Nanobody Substitutions Against an IS21-like Transposase Domain

The target was the C-terminal domain-containing transposase of an IS21-like insertion sequence from Corynebacterium. Insertion sequences are mobile DNA elements, and transposases move them.

Target: MFGVRPAVRLPRNYYVTVDTNQYSVDPTFIDRLVTVRSTLDEIAVTGPHGEPAAVHPRHWGQHKVITDPAHTQTARAMRRDLATASERFQPDTAVDIADLSIYDHIA

The binder was a 116-residue nanobody, numbered sequentially along the chain shown rather than by an antibody scheme.

Starting nanobody: EVQLVESGGGLVQAGGSLRLSCAASGSISSIENTGWYRQAPGKQRVVVASILDDGSTNYSNSVKGRFTISRDNAKNTVYLQMNSLKPEDTAVYYCWLFVWGARLYWGQGTQVTVSS

Backbone model:
Amino acid sequence: MFGVRPAVRLPRNYYVTVDTNQYSVDPTFIDRLVTVRSTLDEIAVTGPHGEPAAVHPRHWGQHKVITDPAHTQTARAMRRDLATASERFQPDTAVDIADLSIYDHIA
Amino acid sequence: EVQLVESGGGLVQAGGSLRLSCAASGSISSIENTGWYRQAPGKQRVVVASILDDGSTNYSNSVKGRFTISRDNAKNTVYLQMNSLKPEDTAVYYCWLFVWGARLYWGQGTQVTVSS
Repeated sequence: MFGVRPAVRLPRNYYVTVDTNQYSVDPTFIDRLVTVRSTLDEIAVTGPHGEPAAVHPRHWGQHKVITDPAHTQTARAMRRDLATASERFQPDTAVDIADLSIYDHIA
Repeated sequence: EVQLVESGGGLVQAGGSLRLSCAASGSISSIENTGWYRQAPGKQRVVVASILDDGSTNYSNSVKGRFTISRDNAKNTVYLQMNSLKPEDTAVYYCWLFVWGARLYWGQGTQVTVSS
């Protein structure tokens, strides 16, 4: 793979695939459109406004999983924040506004 | 090795203006995408504005009409003009640059505080 792909929605596991290899992406972009750019040396992922979502050295092996530990740490922190927010919220009314606010924070 | 140096932050009264600058030091190839994030106390980092390699600009809804992003490619510098500032704009502002070869650089952050 070489060049820029059409934008895709980042899955919940927060990885993108290039030439059978998986590269982690900032989990704050889960469910948002991301664009993968590949060169000979690097894989870059950008969010919907062109902002950075990931940068990795390109791997030329096959079936590798390349993880930036910062992405794992971010995912862990997001789960803690969501668990804490769920404990505080009444489910029916506050969640809609909080969902929009959470999206702005994640972006 | 490239470093980003942010400047222009500080304390300002509501309704005031500030201009943030982010200059790349060192030798750097052409900039593709660049922009600003901000992080308010206790909140996650959020996008403020971006400017792409084709010159198109994007703004979060909370700053549209008040903030303007611009860039000077000859100086490898990006600017954020912030007008009509509100207390809600209080945050640490971080610049970021993507350059050719998919390299990403981050600024150290500059504090903007808007008092009412």

All structures and binding outcomes here were computed, not measured, so experiments might disagree with them.

In the starting model, the nanobody covered a target strand carrying R37, the strand from E42 to T46, and the loop from H49 to P52, which leads into V55. From CDR1, E32 formed a salt bridge with R37, and the N33 side chain hydrogen-bonded to the backbone of G50. From CDR2, the S50 side chain bonded to the backbone of H49, while N58 lay against H49. CDR3 supplied most of the nonpolar contact: W96 covered G50, E51 and P52; F98 met T46, P52 and V55; L104 touched P52 and V55. The backbone of R103 also bonded to E42. This was the first incumbent.

1. Mutant 1 carried the substitutions S50H in CDR2 and L104V in CDR3. Computed binding went down, and the incumbent stayed. S50 had bonded to the backbone of H49, and L104 had rested on P52 and V55; the mutant's placement was too uncertain to read new contacts. Histidine is much larger than serine and may have crowded the H49 loop, but the two changes were not separated.

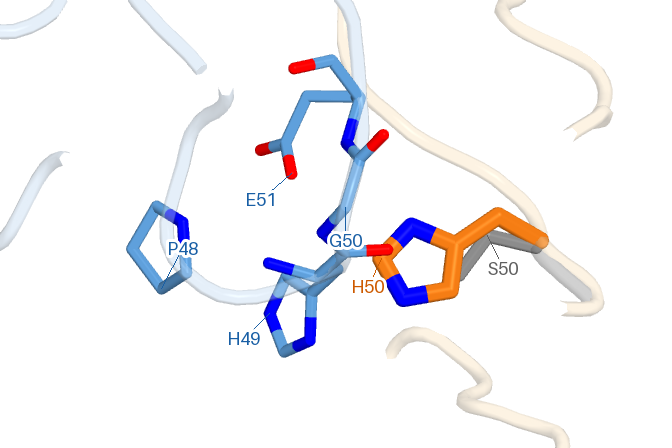
Close-up of S50H laid onto the earlier design's pose, near P48, H49, G50 and E51, with the old side chain gray, the new one orange and the target blue. In every panel, a dashed line is a polar contact in that particular model; a bond that most other predictions lack is treated as absent in the text.

2. Mutant 2 combined E32I in CDR1 with L52E in CDR2. Predicted affinity rose greatly, and this mutant became the incumbent. I32 now lay against R37, while E52 took over the salt bridge to R37 that E32 had made; L52 had made only slight contact with H49 and G50. Pairing a negative side chain with R37 from position 52 plausibly helped, though the pose also shifted and neither substitution was tested alone. V47 gained contact with H49, while L104 lost V55.

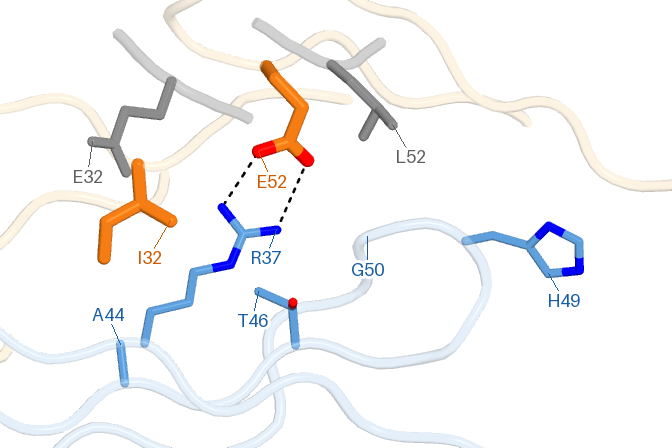
Close-up of E32I and L52E, with R37, A44, T46, H49 and G50 of the target.

3. Mutant 3 brought together F98I, G101T and L104Y, all in CDR3. The combination was strongly disfavored by the calculation, so the incumbent stayed. F98 had filled a patch formed by A44, T46, P52 and V55, the backbone of G101 had bonded to E42, and L104 had touched P52. None of these could be traced reliably in the mutant. Isoleucine lacks the aromatic ring of phenylalanine, which may have cost contact in that patch.

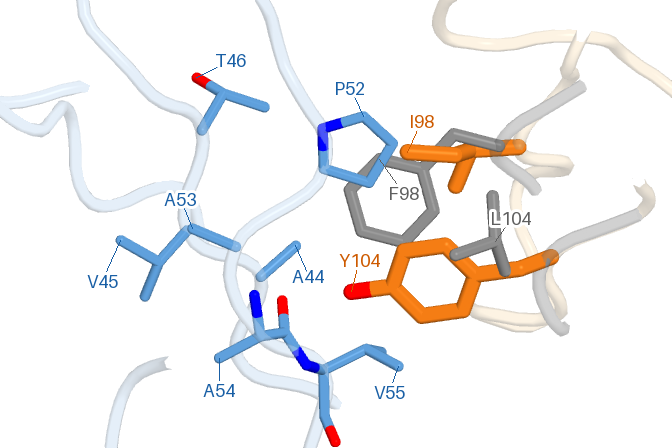
Close-up of F98I and L104Y laid onto the earlier design's pose, around A44, V45, T46, P52, A53, A54 and V55.

4. Mutant 4 joined N33D in CDR1 to E52Q and Y59F in CDR2. Computed binding fell sharply, and the incumbent was kept. Before the change, N33 bonded to the backbone of G50, E52 formed the salt bridge with R37, and the backbone of Y59 bonded to H49. The new arrangement was not modelled with confidence. Glutamine carries no charge, so it could not replace the salt bridge; this is a likely contributor, not an isolated cause.

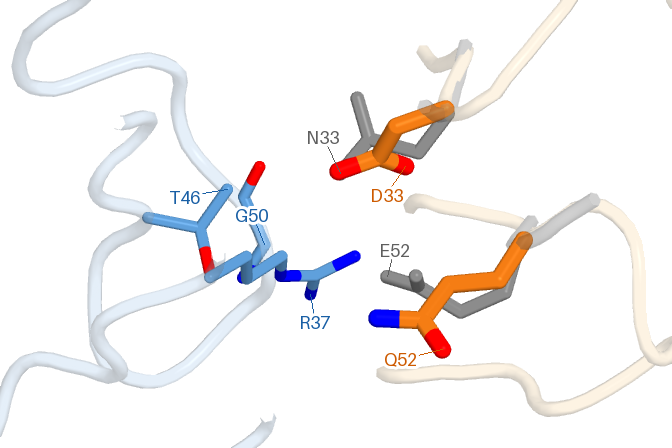
Close-up of N33D and E52Q laid onto the earlier design's pose, with R37, T46 and G50.

5. Mutant 5 held N33S in CDR1 with F98W and G101R in CDR3. The modelled interface deteriorated, leaving the incumbent in place. Yet S33 kept the bond to the backbone of G50, W98 still covered A44, T46 and P52 while adding V45 and A54, and R101 gained a salt bridge with D41. Elsewhere, I32 moved from R37 to A44, Y37 lost E51, and N58 lost its bond to the backbone of P48. The contacts gave no clean explanation for the decline.

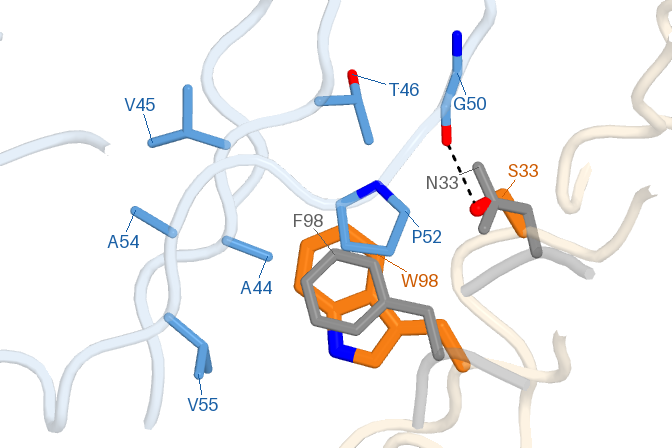
Close-up of F98W and N33S, with A44, V45, T46, G50, P52, A54 and V55.

6. Mutant 6 paired I32P in CDR1 with A102G in CDR3. This pair was predicted to impair binding severely, and the incumbent remained. I32 had lain against R37; A102 had bonded to E42 through its backbone and touched V55. No dependable pose emerged for the mutant. Glycine lacks alanine's methyl group, so contact with V55 may have been lost, but the share owed to proline is unknown.

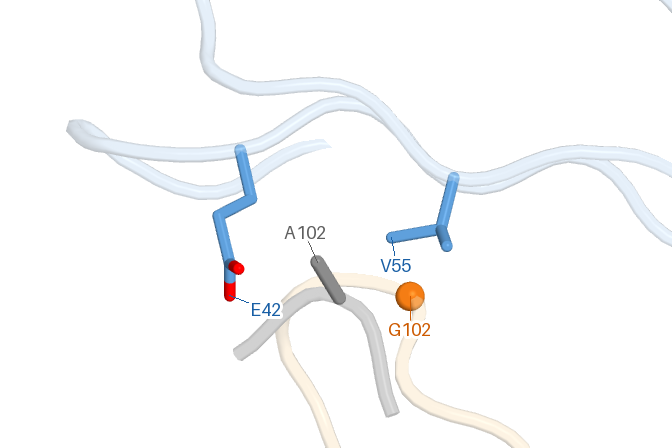
Close-up of A102G laid onto the earlier design's pose, near E42 and V55.

7. Mutant 7 contained I32M, E52G and L104Y, one substitution in each CDR. Predicted affinity fell steeply, and the incumbent was retained. The positions had supplied, in turn, contact with R37, a salt bridge with R37, and contact with P52. The model could not settle on a placement. Glycine has no charged side chain to offer R37, which probably mattered, although the other two changes may have contributed.

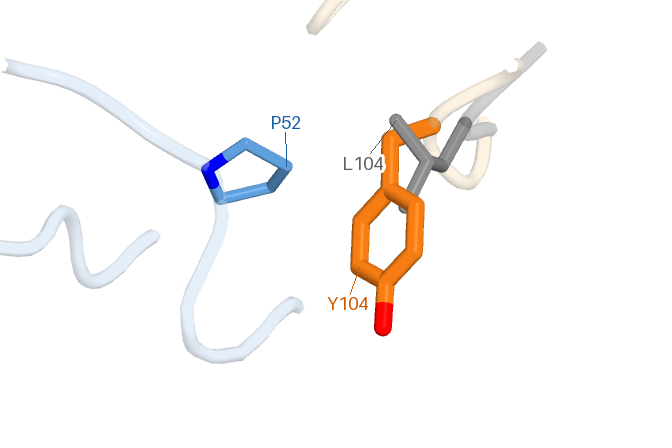
Close-up of L104Y beside P52 of the target.

8. Mutant 8 had E52Y in CDR2 and L104F in CDR3. Computed binding went down, and the incumbent stayed. Y52 lay against R37 and G50 but gave up the salt bridge, while F104 still touched P52. I32 also lost R37, and the bonds from N58 to P48 and from Y59 to H49 disappeared. An uncharged aromatic ring may be a weaker partner for R37 than glutamate here.

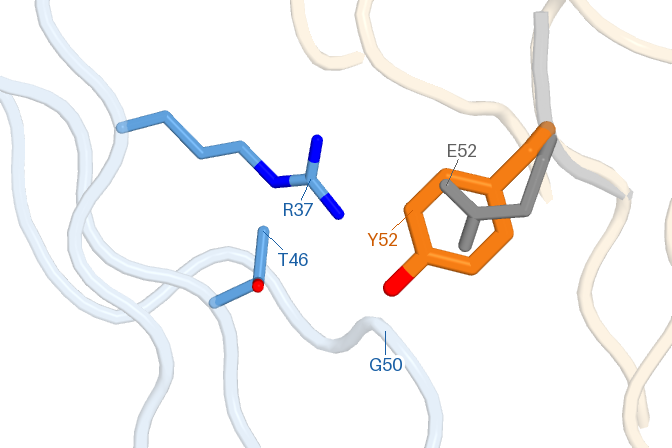
Close-up of E52Y, with the old binder laid onto the new pose, near R37, T46 and G50.

9. Mutant 9 carried N33S in CDR1 and N58Y in CDR2. It was favored by the calculation and became the incumbent. S33 kept the bond to the backbone of G50 and also lay against that residue. Y58 gave up the hydrogen bonds N58 had made to P48 and H49 but still covered H49, where its larger aromatic surface may have compensated. The pose shifted, D53 gained a salt bridge with R37, and E52 added contact with G50. N33S had also appeared in mutant 5, which fared worse, so serine alone did not decide the outcome.

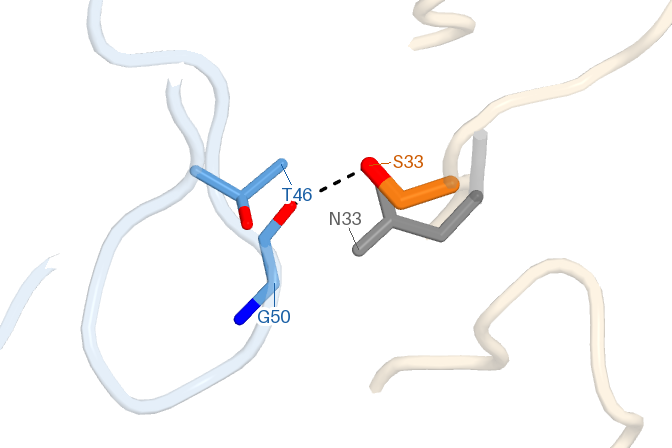
Close-up of N33S, with the old binder laid onto the new pose, near T46 and G50.

10. Mutant 10 took I28V and S30N in CDR1 and R103G in CDR3. Predicted affinity was essentially unchanged, and the incumbent was kept. None of the three positions had a steady target contact before or after, which fits the flat result. S33 lost its packing against G50 but kept its hydrogen bond.

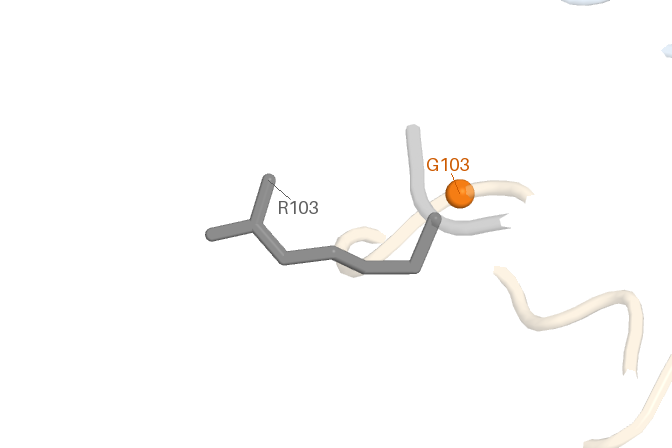
Close-up of R103G, where no target residue is near enough to be drawn.

11. Mutant 11 united S50H in CDR2 and A102L in CDR3. Computed binding dropped sharply, so the incumbent stayed. S50 had bonded to the backbone of H49, and the backbone of A102 to E42. Neither contact could be confirmed in the mutant. Both replacements are bulkier, and crowding is a reasonable suspicion, but the model did not show which one did harm.

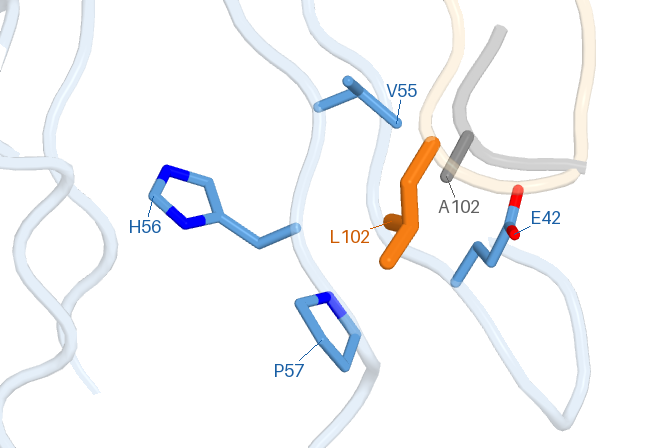
Close-up of A102L, with E42, V55, H56 and P57.

12. Mutant 12 put S50Y and E52N in CDR2 and F98Y in CDR3. The set was heavily disfavored by the calculation, and the incumbent held. It altered the bond to H49, the salt bridge to R37, and the aromatic contact with A44, T46, P52 and V55 all at once, and no firm pose resulted. Asparagine is neutral, so the charge pairing from position 52 could not survive; that may explain part of the fall.

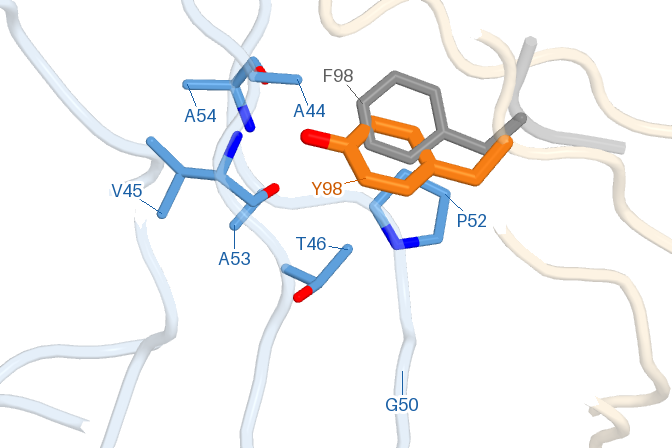
Close-up of F98Y laid onto the earlier design's pose, among A44, V45, T46, G50, P52, A53 and A54.

13. Mutant 13 included I32W in CDR1 with E52Q and D54Y in CDR2. The modelled interface deteriorated badly, and the incumbent was unchanged. W32 still met R37, and position 54 had no steady contact either way. Q52 touched H49 and G50 but lost the salt bridge, a probable cost of removing the charge. The pose also shifted: V47 left H49, and W100 left S38 and E42.

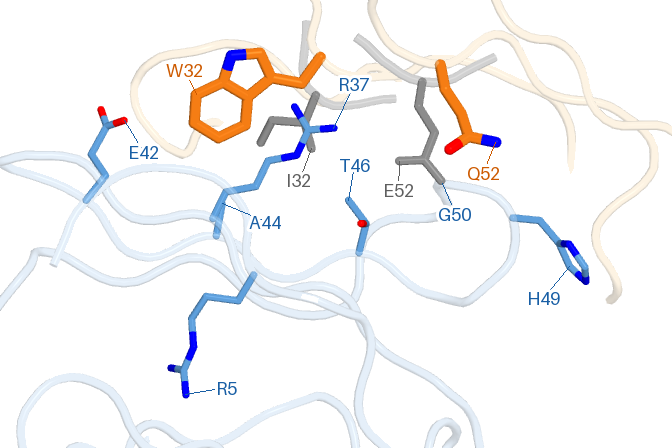
Close-up of I32W and E52Q, with R5, R37, E42, A44, T46, H49 and G50.

14. Mutant 14 introduced A102Q, R103G and L104V, three neighbors in CDR3. This trio was predicted to improve binding and became the incumbent. Q102 lost the backbone bond to E42, G103 made no steady contact, and V104 still lay against P52. The pose shifted, and W96 gained contact with G50. That gain may have helped, but the contacts do not divide credit among the substitutions. L104V had also been present in mutant 1, which fared worse beside S50H.

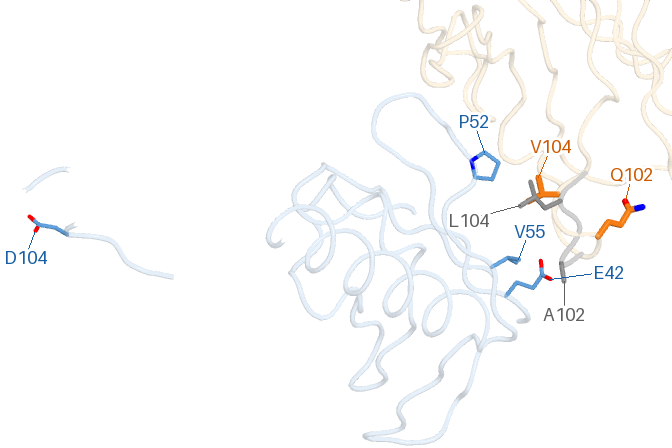
Close-up of L104V and A102Q, with E42, P52, V55 and D104 of the target.

15. Mutant 15 set Y58R in CDR2 beside F98L and V104L in CDR3. Predicted affinity fell heavily, and the incumbent remained. R58 still lay against H49 and L104 against P52, but L98 kept only P52 and V55, losing A44 and T46. Leucine's smaller, nonaromatic side chain plausibly filled the patch less well, though the other two changes could have contributed.

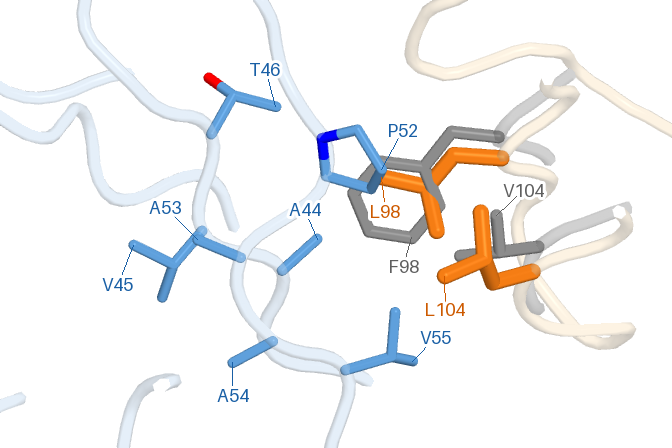
Close-up of F98L and V104L, around A44, V45, T46, P52, A53, A54 and V55.

16. Mutant 16 matched S33Q in CDR1 with F98I in CDR3. Computed binding went down by a large margin, and the incumbent stayed. S33 had bonded to and lain against G50, while F98 had filled the patch from A44 to V55. The mutant's contacts were too uncertain to compare. Glutamine is much larger than serine and may have fitted poorly beside G50.

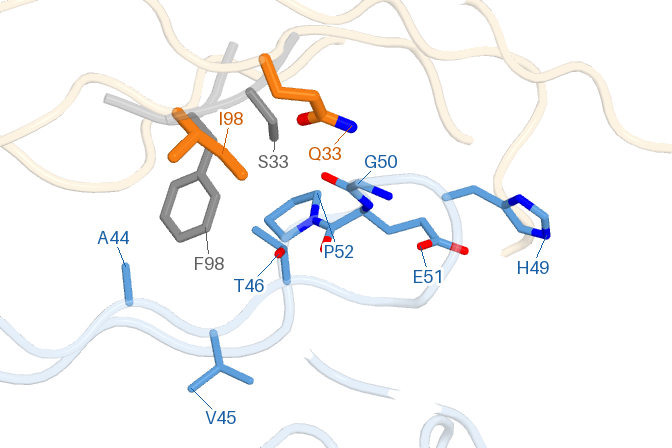
Close-up of F98I and S33Q, with A44, V45, T46, H49, G50, E51 and P52.

17. Mutant 17 placed S33H in CDR1 with W96Y and F98R in CDR3. It was predicted to impair binding greatly, and the incumbent was retained. The original residues had met G50, the G50-to-P52 loop, and the largely nonpolar patch around A44, P52 and V55. No reliable pose replaced them. A charged arginine is poorly suited to a nonpolar patch, a likely but unisolated part of the loss.

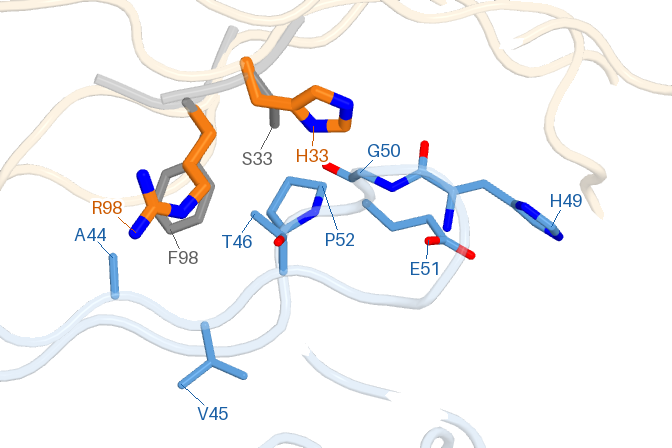
Close-up of F98R and S33H laid onto the earlier design's pose, near A44, V45, T46, H49, G50, E51 and P52.

18. Mutant 18 changed two CDR2 positions, S50L and Y58T. Predicted affinity fell far, leaving the incumbent in place. S50 had bonded to the backbone of H49, and Y58 had covered the same residue. The mutant's pose was not dependable. Leucine's side chain cannot hydrogen-bond, and threonine offers much less surface than tyrosine, so the hold on H49 probably weakened.

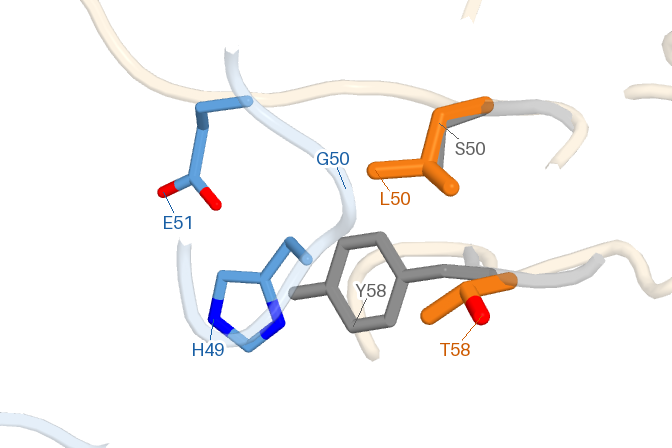
Close-up of S50L and Y58T laid onto the earlier design's pose, with H49, G50 and E51.

19. Mutant 19 made two conservative swaps, I31V in CDR1 and S56T in CDR2. Computed binding barely moved, and the incumbent was kept. Neither position had a steady target contact before or after. W96 lost its contact with G50, without a clear effect on the prediction.

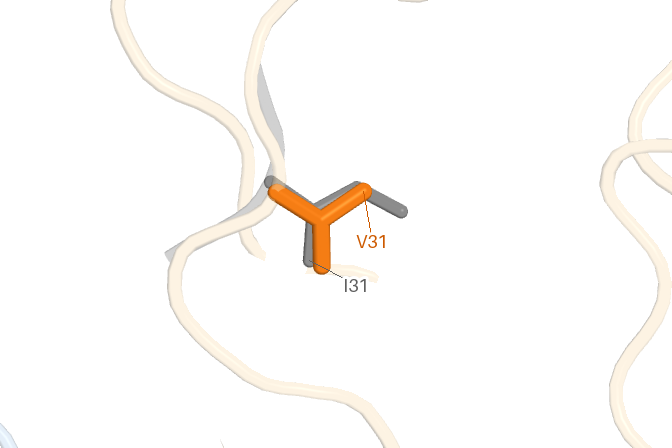
Close-up of I31V, where no target residue is near enough to be drawn.

The overall best was therefore mutant 14, whose predicted affinity was far above that of the starting design. Relative to the start, it carried E32I, N33S, L52E, N58Y, A102Q, R103G and L104V.

Final nanobody: EVQLVESGGGLVQAGGSLRLSCAASGSISSIISTGWYRQAPGKQRVVVASIEDDGSTYYSNSVKGRFTISRDNAKNTVYLQMNSLKPEDTAVYYCWLFVWGQGVYWGQGTQVTVSS

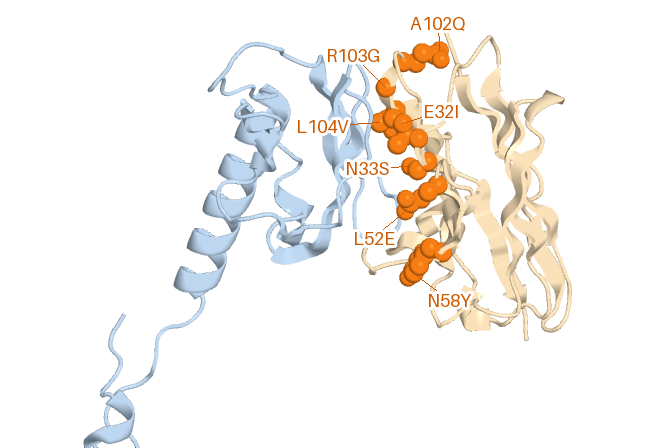
The whole final complex, with the target pale blue, the binder pale orange, and side chains that differ from the start shown as orange spheres.

What this target wants from a binder, as far as the predictions go, is negative charge facing R37, an aromatic group in the patch around A44, T46, P52 and V55, and a close fit along the H49-to-P52 loop. In the final model, E52 and D53 both paired with R37, and I32 lay against it. The predictions favor keeping glutamate at 52: every set that replaced it with glutamine, glycine, tyrosine or asparagine lost ground, always alongside other changes. Proline, methionine and tryptophan at 32 also appeared only in losing sets.

The predictions favor phenylalanine at 98. Isoleucine, leucine, tyrosine, arginine and even tryptophan all came with declines, so neither an aromatic ring nor extra contact was enough by itself. Along the loop, small serines at 33 and 50 bonded to the backbones of G50 and H49, and Y58 covered H49. Larger residues at 50, and aspartate, glutamine or histidine at 33, are best avoided on this evidence, though none was tested alone. W96 covered G50, E51 and P52, and W100 spanned R37 to A44; W96Y was tried only within a losing set, and W100 was never changed.

Position 104 favored a modest nonpolar side chain against P52: valine belonged to the best design, while tyrosine and phenylalanine appeared in losing sets. Changes at 28, 30, 31 and 56, away from steady contact, made little predicted difference. The broader lesson is to protect the charge pairing and the snug loop contacts first, and to test substitutions singly before assigning credit or blame.